A review of nanobody variants against calpain-7

The target was calpain-7 from Paramuricea clavata, a member of the calpain family of cysteine proteases; the sequence used may represent just one domain.

Target sequence: MVDIQSLCDDGRKFATEAVKYDEAGDIEQAIFFYSEASDALLKAWSVDNSLNIRSKVENYIARAEELYQHKGNDSVKKPLKSSQQVGDSTSFLFII

Starting design, a nanobody (VHH): QVQLQESGGGLVQAGGSLRLSCAASGTIFRKNAMGWYRQAPGKEREFVATIFILGITYYADSVKGRFTISRDNAKNTVYLQMNSLKPEDTAVYYCAVIKKGFDDVAYWGQGTQVTVSS

Residues are numbered sequentially along each chain, without an antibody numbering scheme. All structures and binding outcomes described here were computed, and none was measured.

The site lay on a helical surface of the target, where hydrophobic side chains sat among charged ones. In the starting model, the binder's CDR2 ran from target L42 and W45 past I61 to E65 and Y68. From CDR3, binder F102 lay beside target V57, and binder D103 formed a salt bridge with target R54. Each variant was made from, and compared with, the best design up to that point, called the incumbent.

1. The F102E replacement greatly reduced predicted affinity for the target. Binder F102 had packed against target L42, W45, R54, V57 and E58, whereas the glutamate variant could not be placed with confidence. A carboxylate would be costly to bury among these largely nonpolar surfaces and might also be repelled by E58. The starting design remained the incumbent.

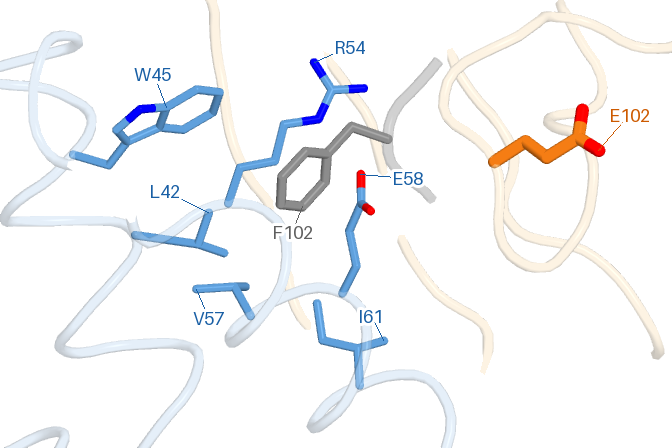
F102E laid onto the earlier design's pose near target L42, W45, R54, V57, E58 and I61, with the old side chain gray, the new one orange and target residues blue. Dashes in these pictures mark polar contacts in a single prediction; the text goes by what most predictions agree on, which may be fewer bonds.

2. For the F52D variant, the computed strength of binding fell. The CDR2 phenylalanine had rested on target I61, and with aspartate there was no reliable model of the complex. A short, charged side chain is probably a poor cover for an isoleucine. The replacement was dropped.

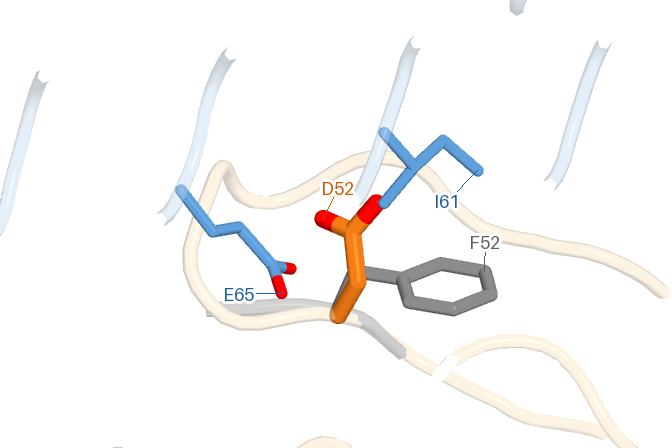
F52D laid onto the earlier design's pose, with target I61 and E65.

3. Introduced together, I56M and F102L improved predicted binding. In CDR2, M56 kept the isoleucine's contacts with target S35 and I61 and also reached D39, as a longer, more flexible side chain can. In CDR3, L102 still packed on target W45, R54 and E58 and made a backbone hydrogen bond to E58, but gave up L42 and V57. Binder F52 picked up the contact with L42. Neither replacement could be credited separately, and both were carried into the new incumbent.

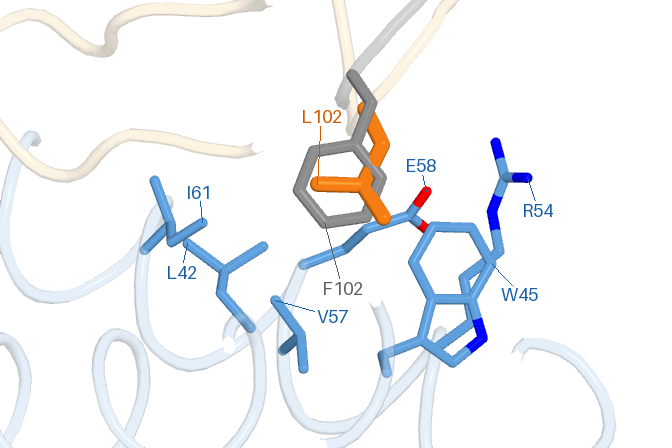
F102L with target L42, W45, R54, V57, E58 and I61.

4. Between the incumbent and the Y58F variant, neither was clearly the better predicted binder. With or without its hydroxyl, this CDR2 ring lay against target L42, W45 and S46, which suggested that the hydroxyl contributed little. Elsewhere, binder L102 gained target L42 and binder M56 lost target D39. The incumbent kept its tyrosine.

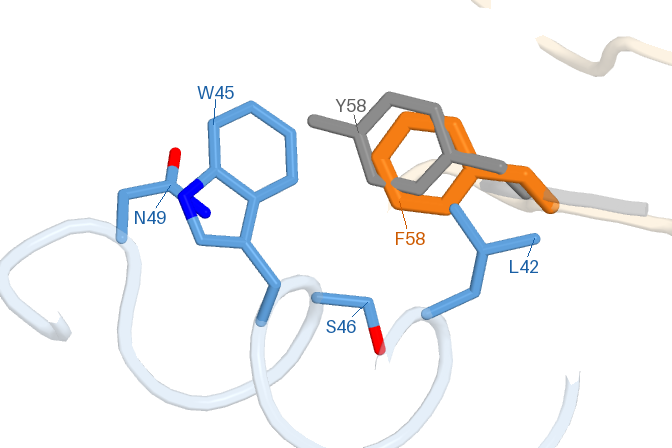
Y58F with target L42, W45, S46 and N49.

5. With R30D, L54F and Y58F combined, the modelled interaction with the target was more favorable. Binder L54 had packed on target A64, E65 and Y68; the larger F54 retained these and extended to I31, S35 and I61. Position 30 in CDR1 only grazed target Q69 with either charge, and the contacts of position 58 narrowed to L42. Nearby, binder I53 gained packing on target Y68 and M56 on S38, while F52 lost L42 and L102 exchanged W45 and R54 for L42. The wider reach of F54 was a plausible source of the gain, although it was not tested alone. All three replacements entered the incumbent.

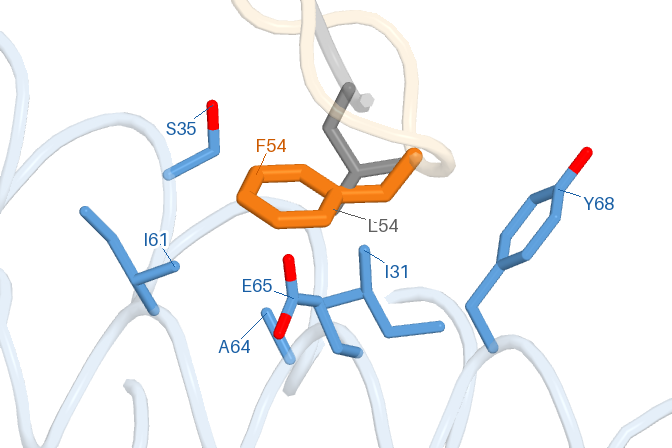
L54F with target I31, S35, I61, A64, E65 and Y68.

6. The G101R and L102A replacements together sharply lowered predicted affinity. In the incumbent, binder G101 had only brushed target E58, while L102 covered L42, V57, E58 and I61. The variant yielded no dependable pose. Alanine would leave much of that hydrophobic patch uncovered, and arginine could crowd the loop or restrict a backbone shape that glycine allows. The two effects could not be separated, and neither replacement was kept.

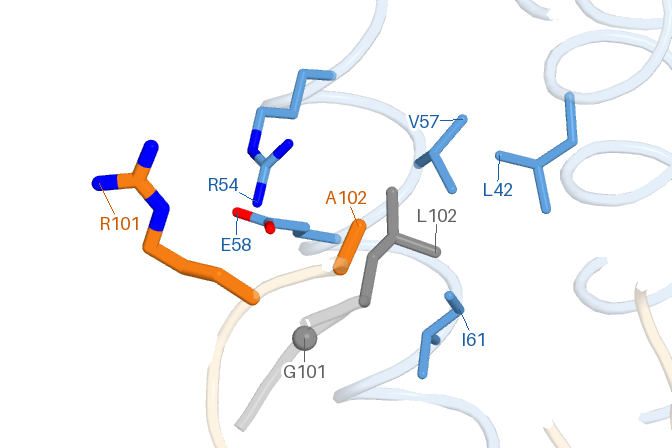
L102A and G101R laid onto the earlier design's pose, with target L42, R54, V57, E58 and I61.

7. For the variant carrying F54Y and F58Q, the expected strength of binding dropped steeply. Binder F54 had occupied the surface around target I31, I61, A64 and Y68, and F58 had rested on L42. Both replacements brought polar groups to hydrophobic contacts, which may explain why the binding pose became uncertain. Either could have been responsible, and the incumbent stood.

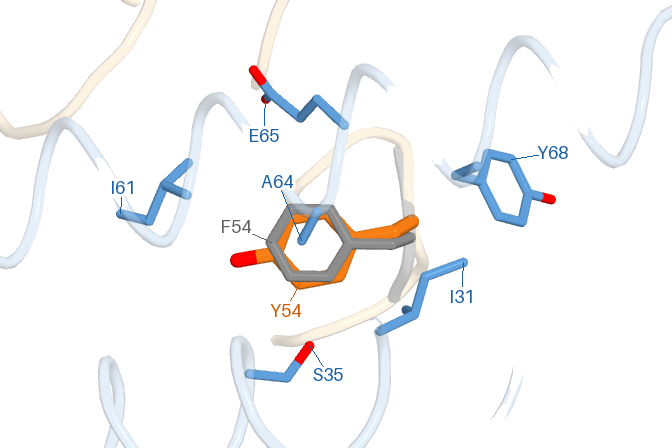
F54Y with target I31, S35, I61, A64, E65 and Y68.

8. When introduced into the incumbent, D103R impaired predicted binding. Binder D103 had formed a salt bridge with target R54, despite lying close to the similarly charged E58. Arginine removed that bridge and put a positive charge next to R54, and binder M56 also lost its packing on target I61. Pairing with R54 apparently mattered more than escaping E58, so the aspartate stayed.

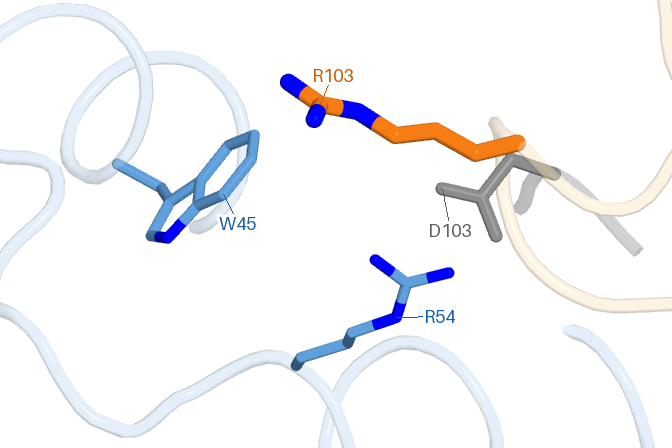
D103R with target W45 and R54.

9. Of the incumbent and the L102G variant, the incumbent was by far the better predicted binder. Glycine left no side chain to cover target L42, V57, E58 and I61, and no convincing complex emerged. Lost packing was the likely cause, perhaps compounded by a looser loop with glycines at both 101 and 102. This single replacement also suggested that shortening position 102 could have been enough to explain variant 6.

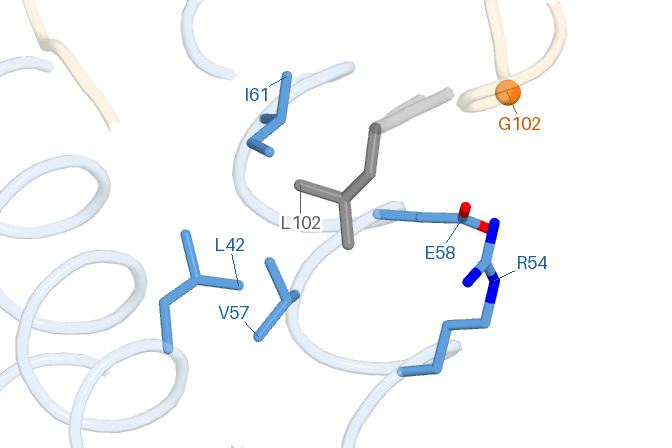
L102G laid onto the earlier design's pose, with target L42, R54, V57, E58 and I61.

10. With D30E, F54Y and G101S together, the computed interaction was strongly disfavored. Binder D30 and G101 had made only marginal contact, with target Q69 and E58 respectively, whereas F54 had been extensively packed. No trustworthy pose was obtained, and the variant was set aside. Its sharing F54Y with variant 7 raised the suspicion that a hydroxyl fitted poorly at the tip of this ring. Tyrosine was never tried there alone, however, and the loss of glycine 101 was shared with variant 6.

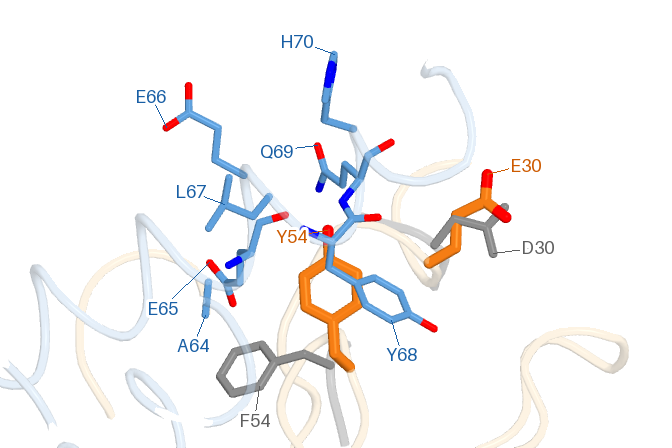
F54Y and D30E laid onto the earlier design's pose, with target residues A64 through H70.

11. The F54T replacement cut predicted affinity by a large margin. Binder T54 still touched target I31, A64, E65 and Y68 but no longer reached S35 or I61, and binder M56 lost I61 as well. The small, partly polar threonine probably filled too little of the space the ring had occupied. Phenylalanine was retained.

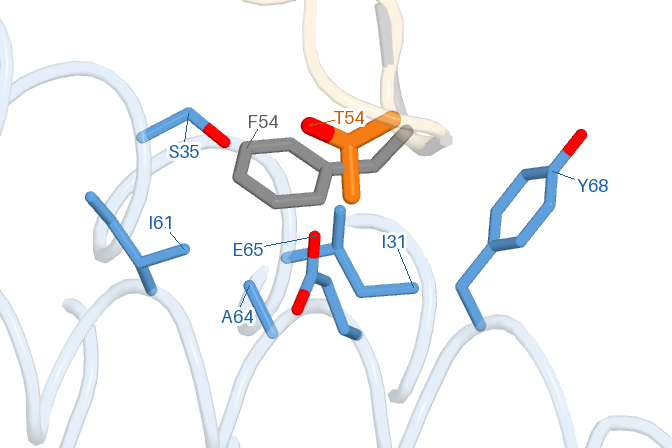
F54T with target I31, S35, I61, A64, E65 and Y68.

12. For the F52L variant, the modelled strength of binding declined severely. Leucine still packed on target I61, but the binder shifted on the target: its F54 came away from S35 and I61, and its M56 from S38. Hydrophobicity alone therefore seemed insufficient at position 52. Taken with F52D, the result suggested that the ring helped position the rest of CDR2, and F52 was kept.

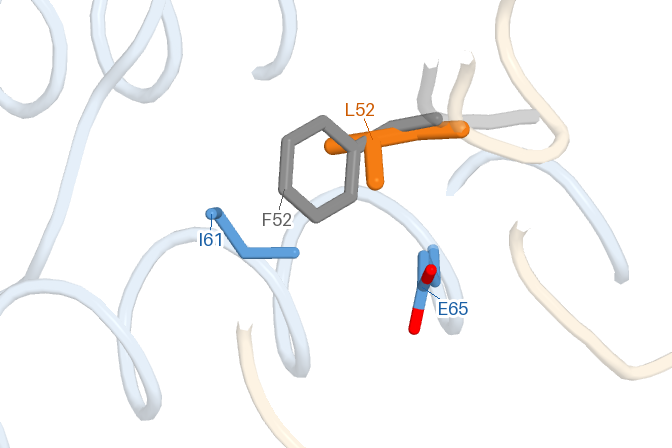
F52L with target I61 and E65.

13. Introducing K31Q greatly impaired predicted binding. This CDR1 lysine had made only glancing contact with target Q69, yet the glutamine variant had no well-defined pose. The contacts did not explain so large a loss. The incumbent was unchanged.

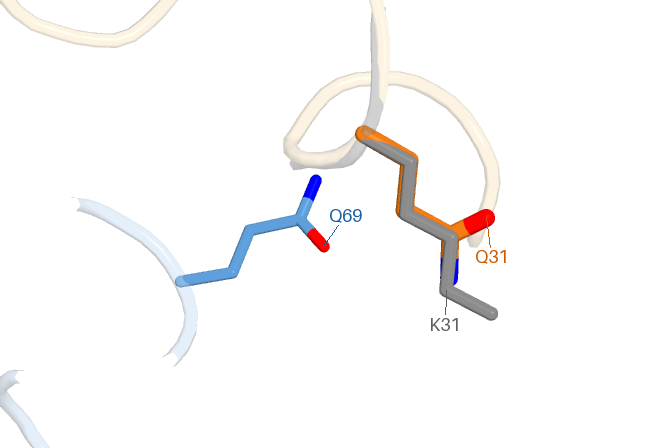
K31Q laid onto the earlier design's pose, with target Q69.

14. Of the incumbent and the L102F variant, the better predicted binder was the variant. The restored phenylalanine kept the leucine's contacts with target L42, V57 and I61 and added W45 and R54, while losing E58. Binder M56 lost target I61. A broad aromatic ring probably spanned this patch more fully than leucine. That hinted that I56M had driven the gain in variant 3, although the surrounding sequence had since changed. F102 was carried forward in the new incumbent.

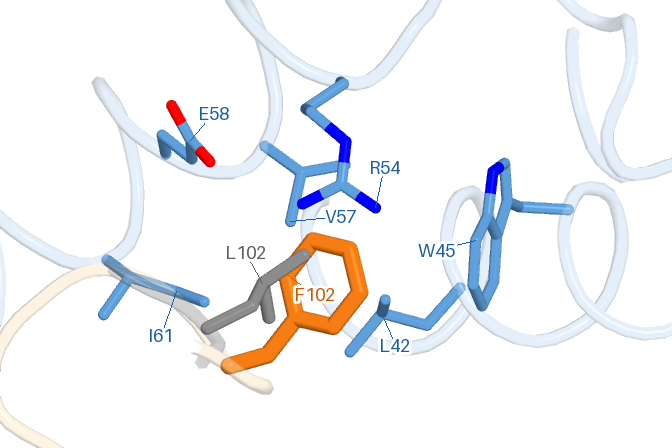
L102F with target L42, W45, R54, V57, E58 and I61.

15. Under the I53F replacement, the predicted interaction became much less favorable. Binder I53 had packed on target E65, Y68 and Q69, but phenylalanine touched only Y68. Its neighbor F54 lost target S35, while F102 gained E58. Extra bulk seemed unhelpful here, perhaps because a flat ring could not settle where the compact, branched isoleucine had. The replacement was discarded.

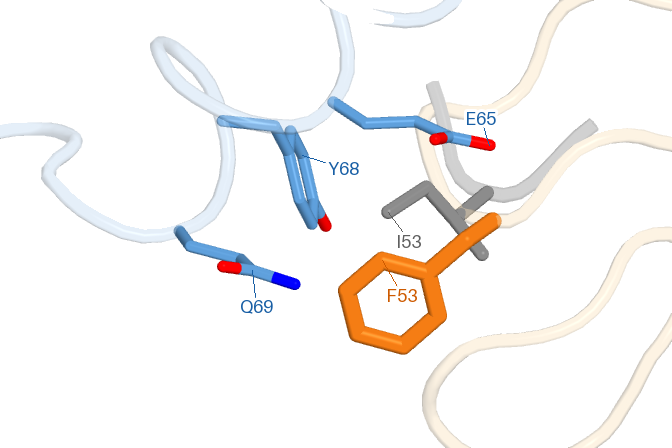
I53F with target E65, Y68 and Q69.

16. The K31S replacement was roughly neutral for predicted affinity. Serine, like lysine, sat at the fringe of the interface and scarcely met target Q69. The positive charge thus appeared dispensable, so its removal could not by itself account for the K31Q result. With no clear gain, the incumbent kept K31.

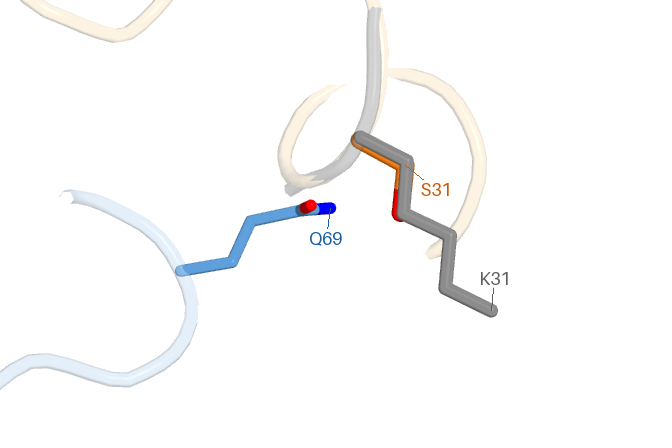
K31S with target Q69.

17. For the variant combining I53L, F58S and D103L, the computed strength of binding fell a long way. Binder L53 kept target Y68 and Q69 but lost E65, and S58 hardly reached L42, where the ring had packed on both L42 and K43. L103 traded the salt bridge for packing on target R54 and E58 and a backbone hydrogen bond to E58. Other CDR3 contacts rearranged: binder D104 took over the bridge to R54, the G101 backbone hydrogen-bonded to E65, and F102 gained E58 but left L42, W45 and R54. The new polar contacts apparently did not make up for the lost aromatic packing. No single replacement could be blamed, and none was kept.

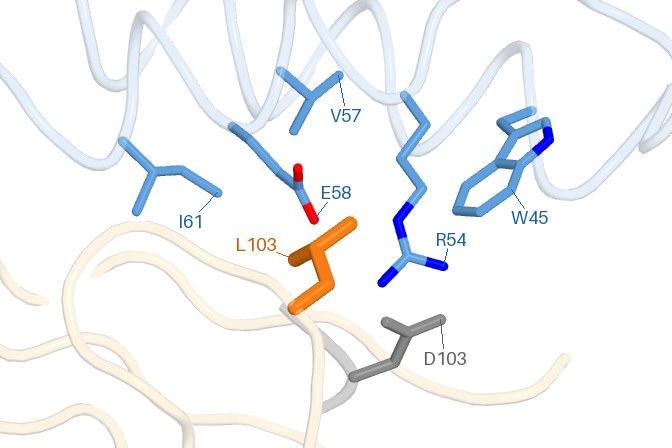
D103L with target W45, R54, V57, E58 and I61.

18. When introduced into the incumbent, F102S heavily impaired predicted binding. The ring had covered target L42, W45, R54, V57 and I61, and with serine the complex could not be modelled confidently. As with glutamate and glycine, the likely cause was the loss of a large nonpolar side chain from this patch. The incumbent was retained.

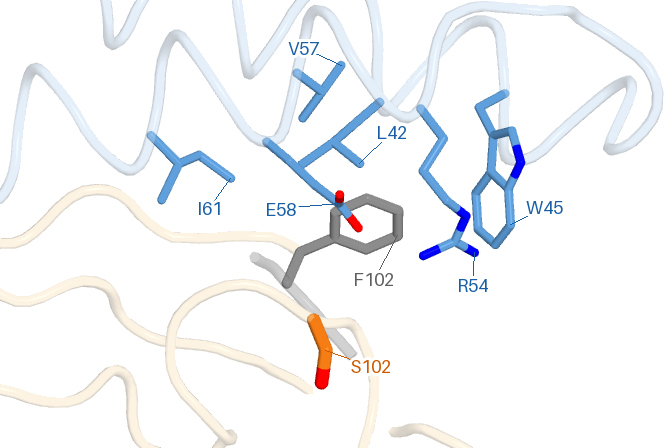
F102S laid onto the earlier design's pose, with target L42, W45, R54, V57, E58 and I61.

The best design overall was variant 14, which differed from the start by R30D, L54F, I56M and Y58F. It was predicted to bind far better than the starting design, and its interface was modelled with confidence.

Final design: QVQLQESGGGLVQAGGSLRLSCAASGTIFDKNAMGWYRQAPGKEREFVATIFIFGMTFYADSVKGRFTISRDNAKNTVYLQMNSLKPEDTAVYYCAVIKKGFDDVAYWGQGTQVTVSS

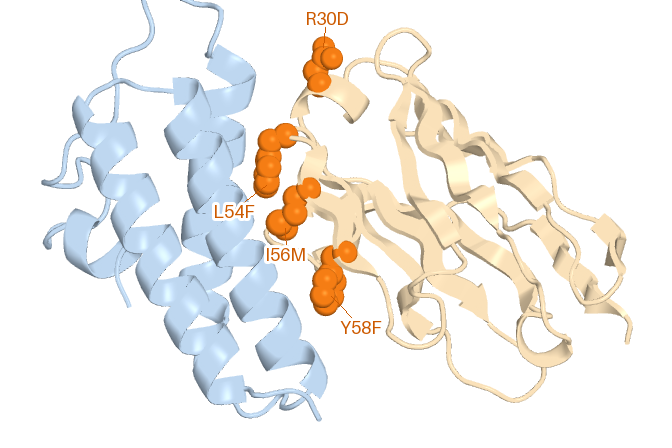
The whole final complex, with the target pale blue, the binder pale orange and side chains that differ from the start shown as orange spheres.

Against this target, the predictions favored hydrophobic packing from both CDR2 and CDR3. Binder position 102 did best as phenylalanine over target L42, W45, R54, V57 and I61, with leucine a workable but weaker choice. Phenylalanine was also preferred at 54, against target I31, S35, I61, A64, E65 and Y68, and at 52, on I61. Between them, position 53 favored isoleucine against target E65, Y68 and Q69. Methionine at 56 lay along target S35, S38 and D39, though its benefit was never isolated, and either phenylalanine or tyrosine served at 58, beside L42. Aspartate at 103 supplied a salt bridge to target R54.

The predictions disfavored small or charged side chains at 102, aspartate or leucine at 52, phenylalanine at 53, threonine at 54 and arginine at 103. Tyrosine at 54, small or polar non-aromatic residues at 58 and replacements of G101 appeared only in combinations that fared badly, so the case against them was less certain. CDR1 made little contact with the target, but the unexplained K31Q result argued for checking replacements even there.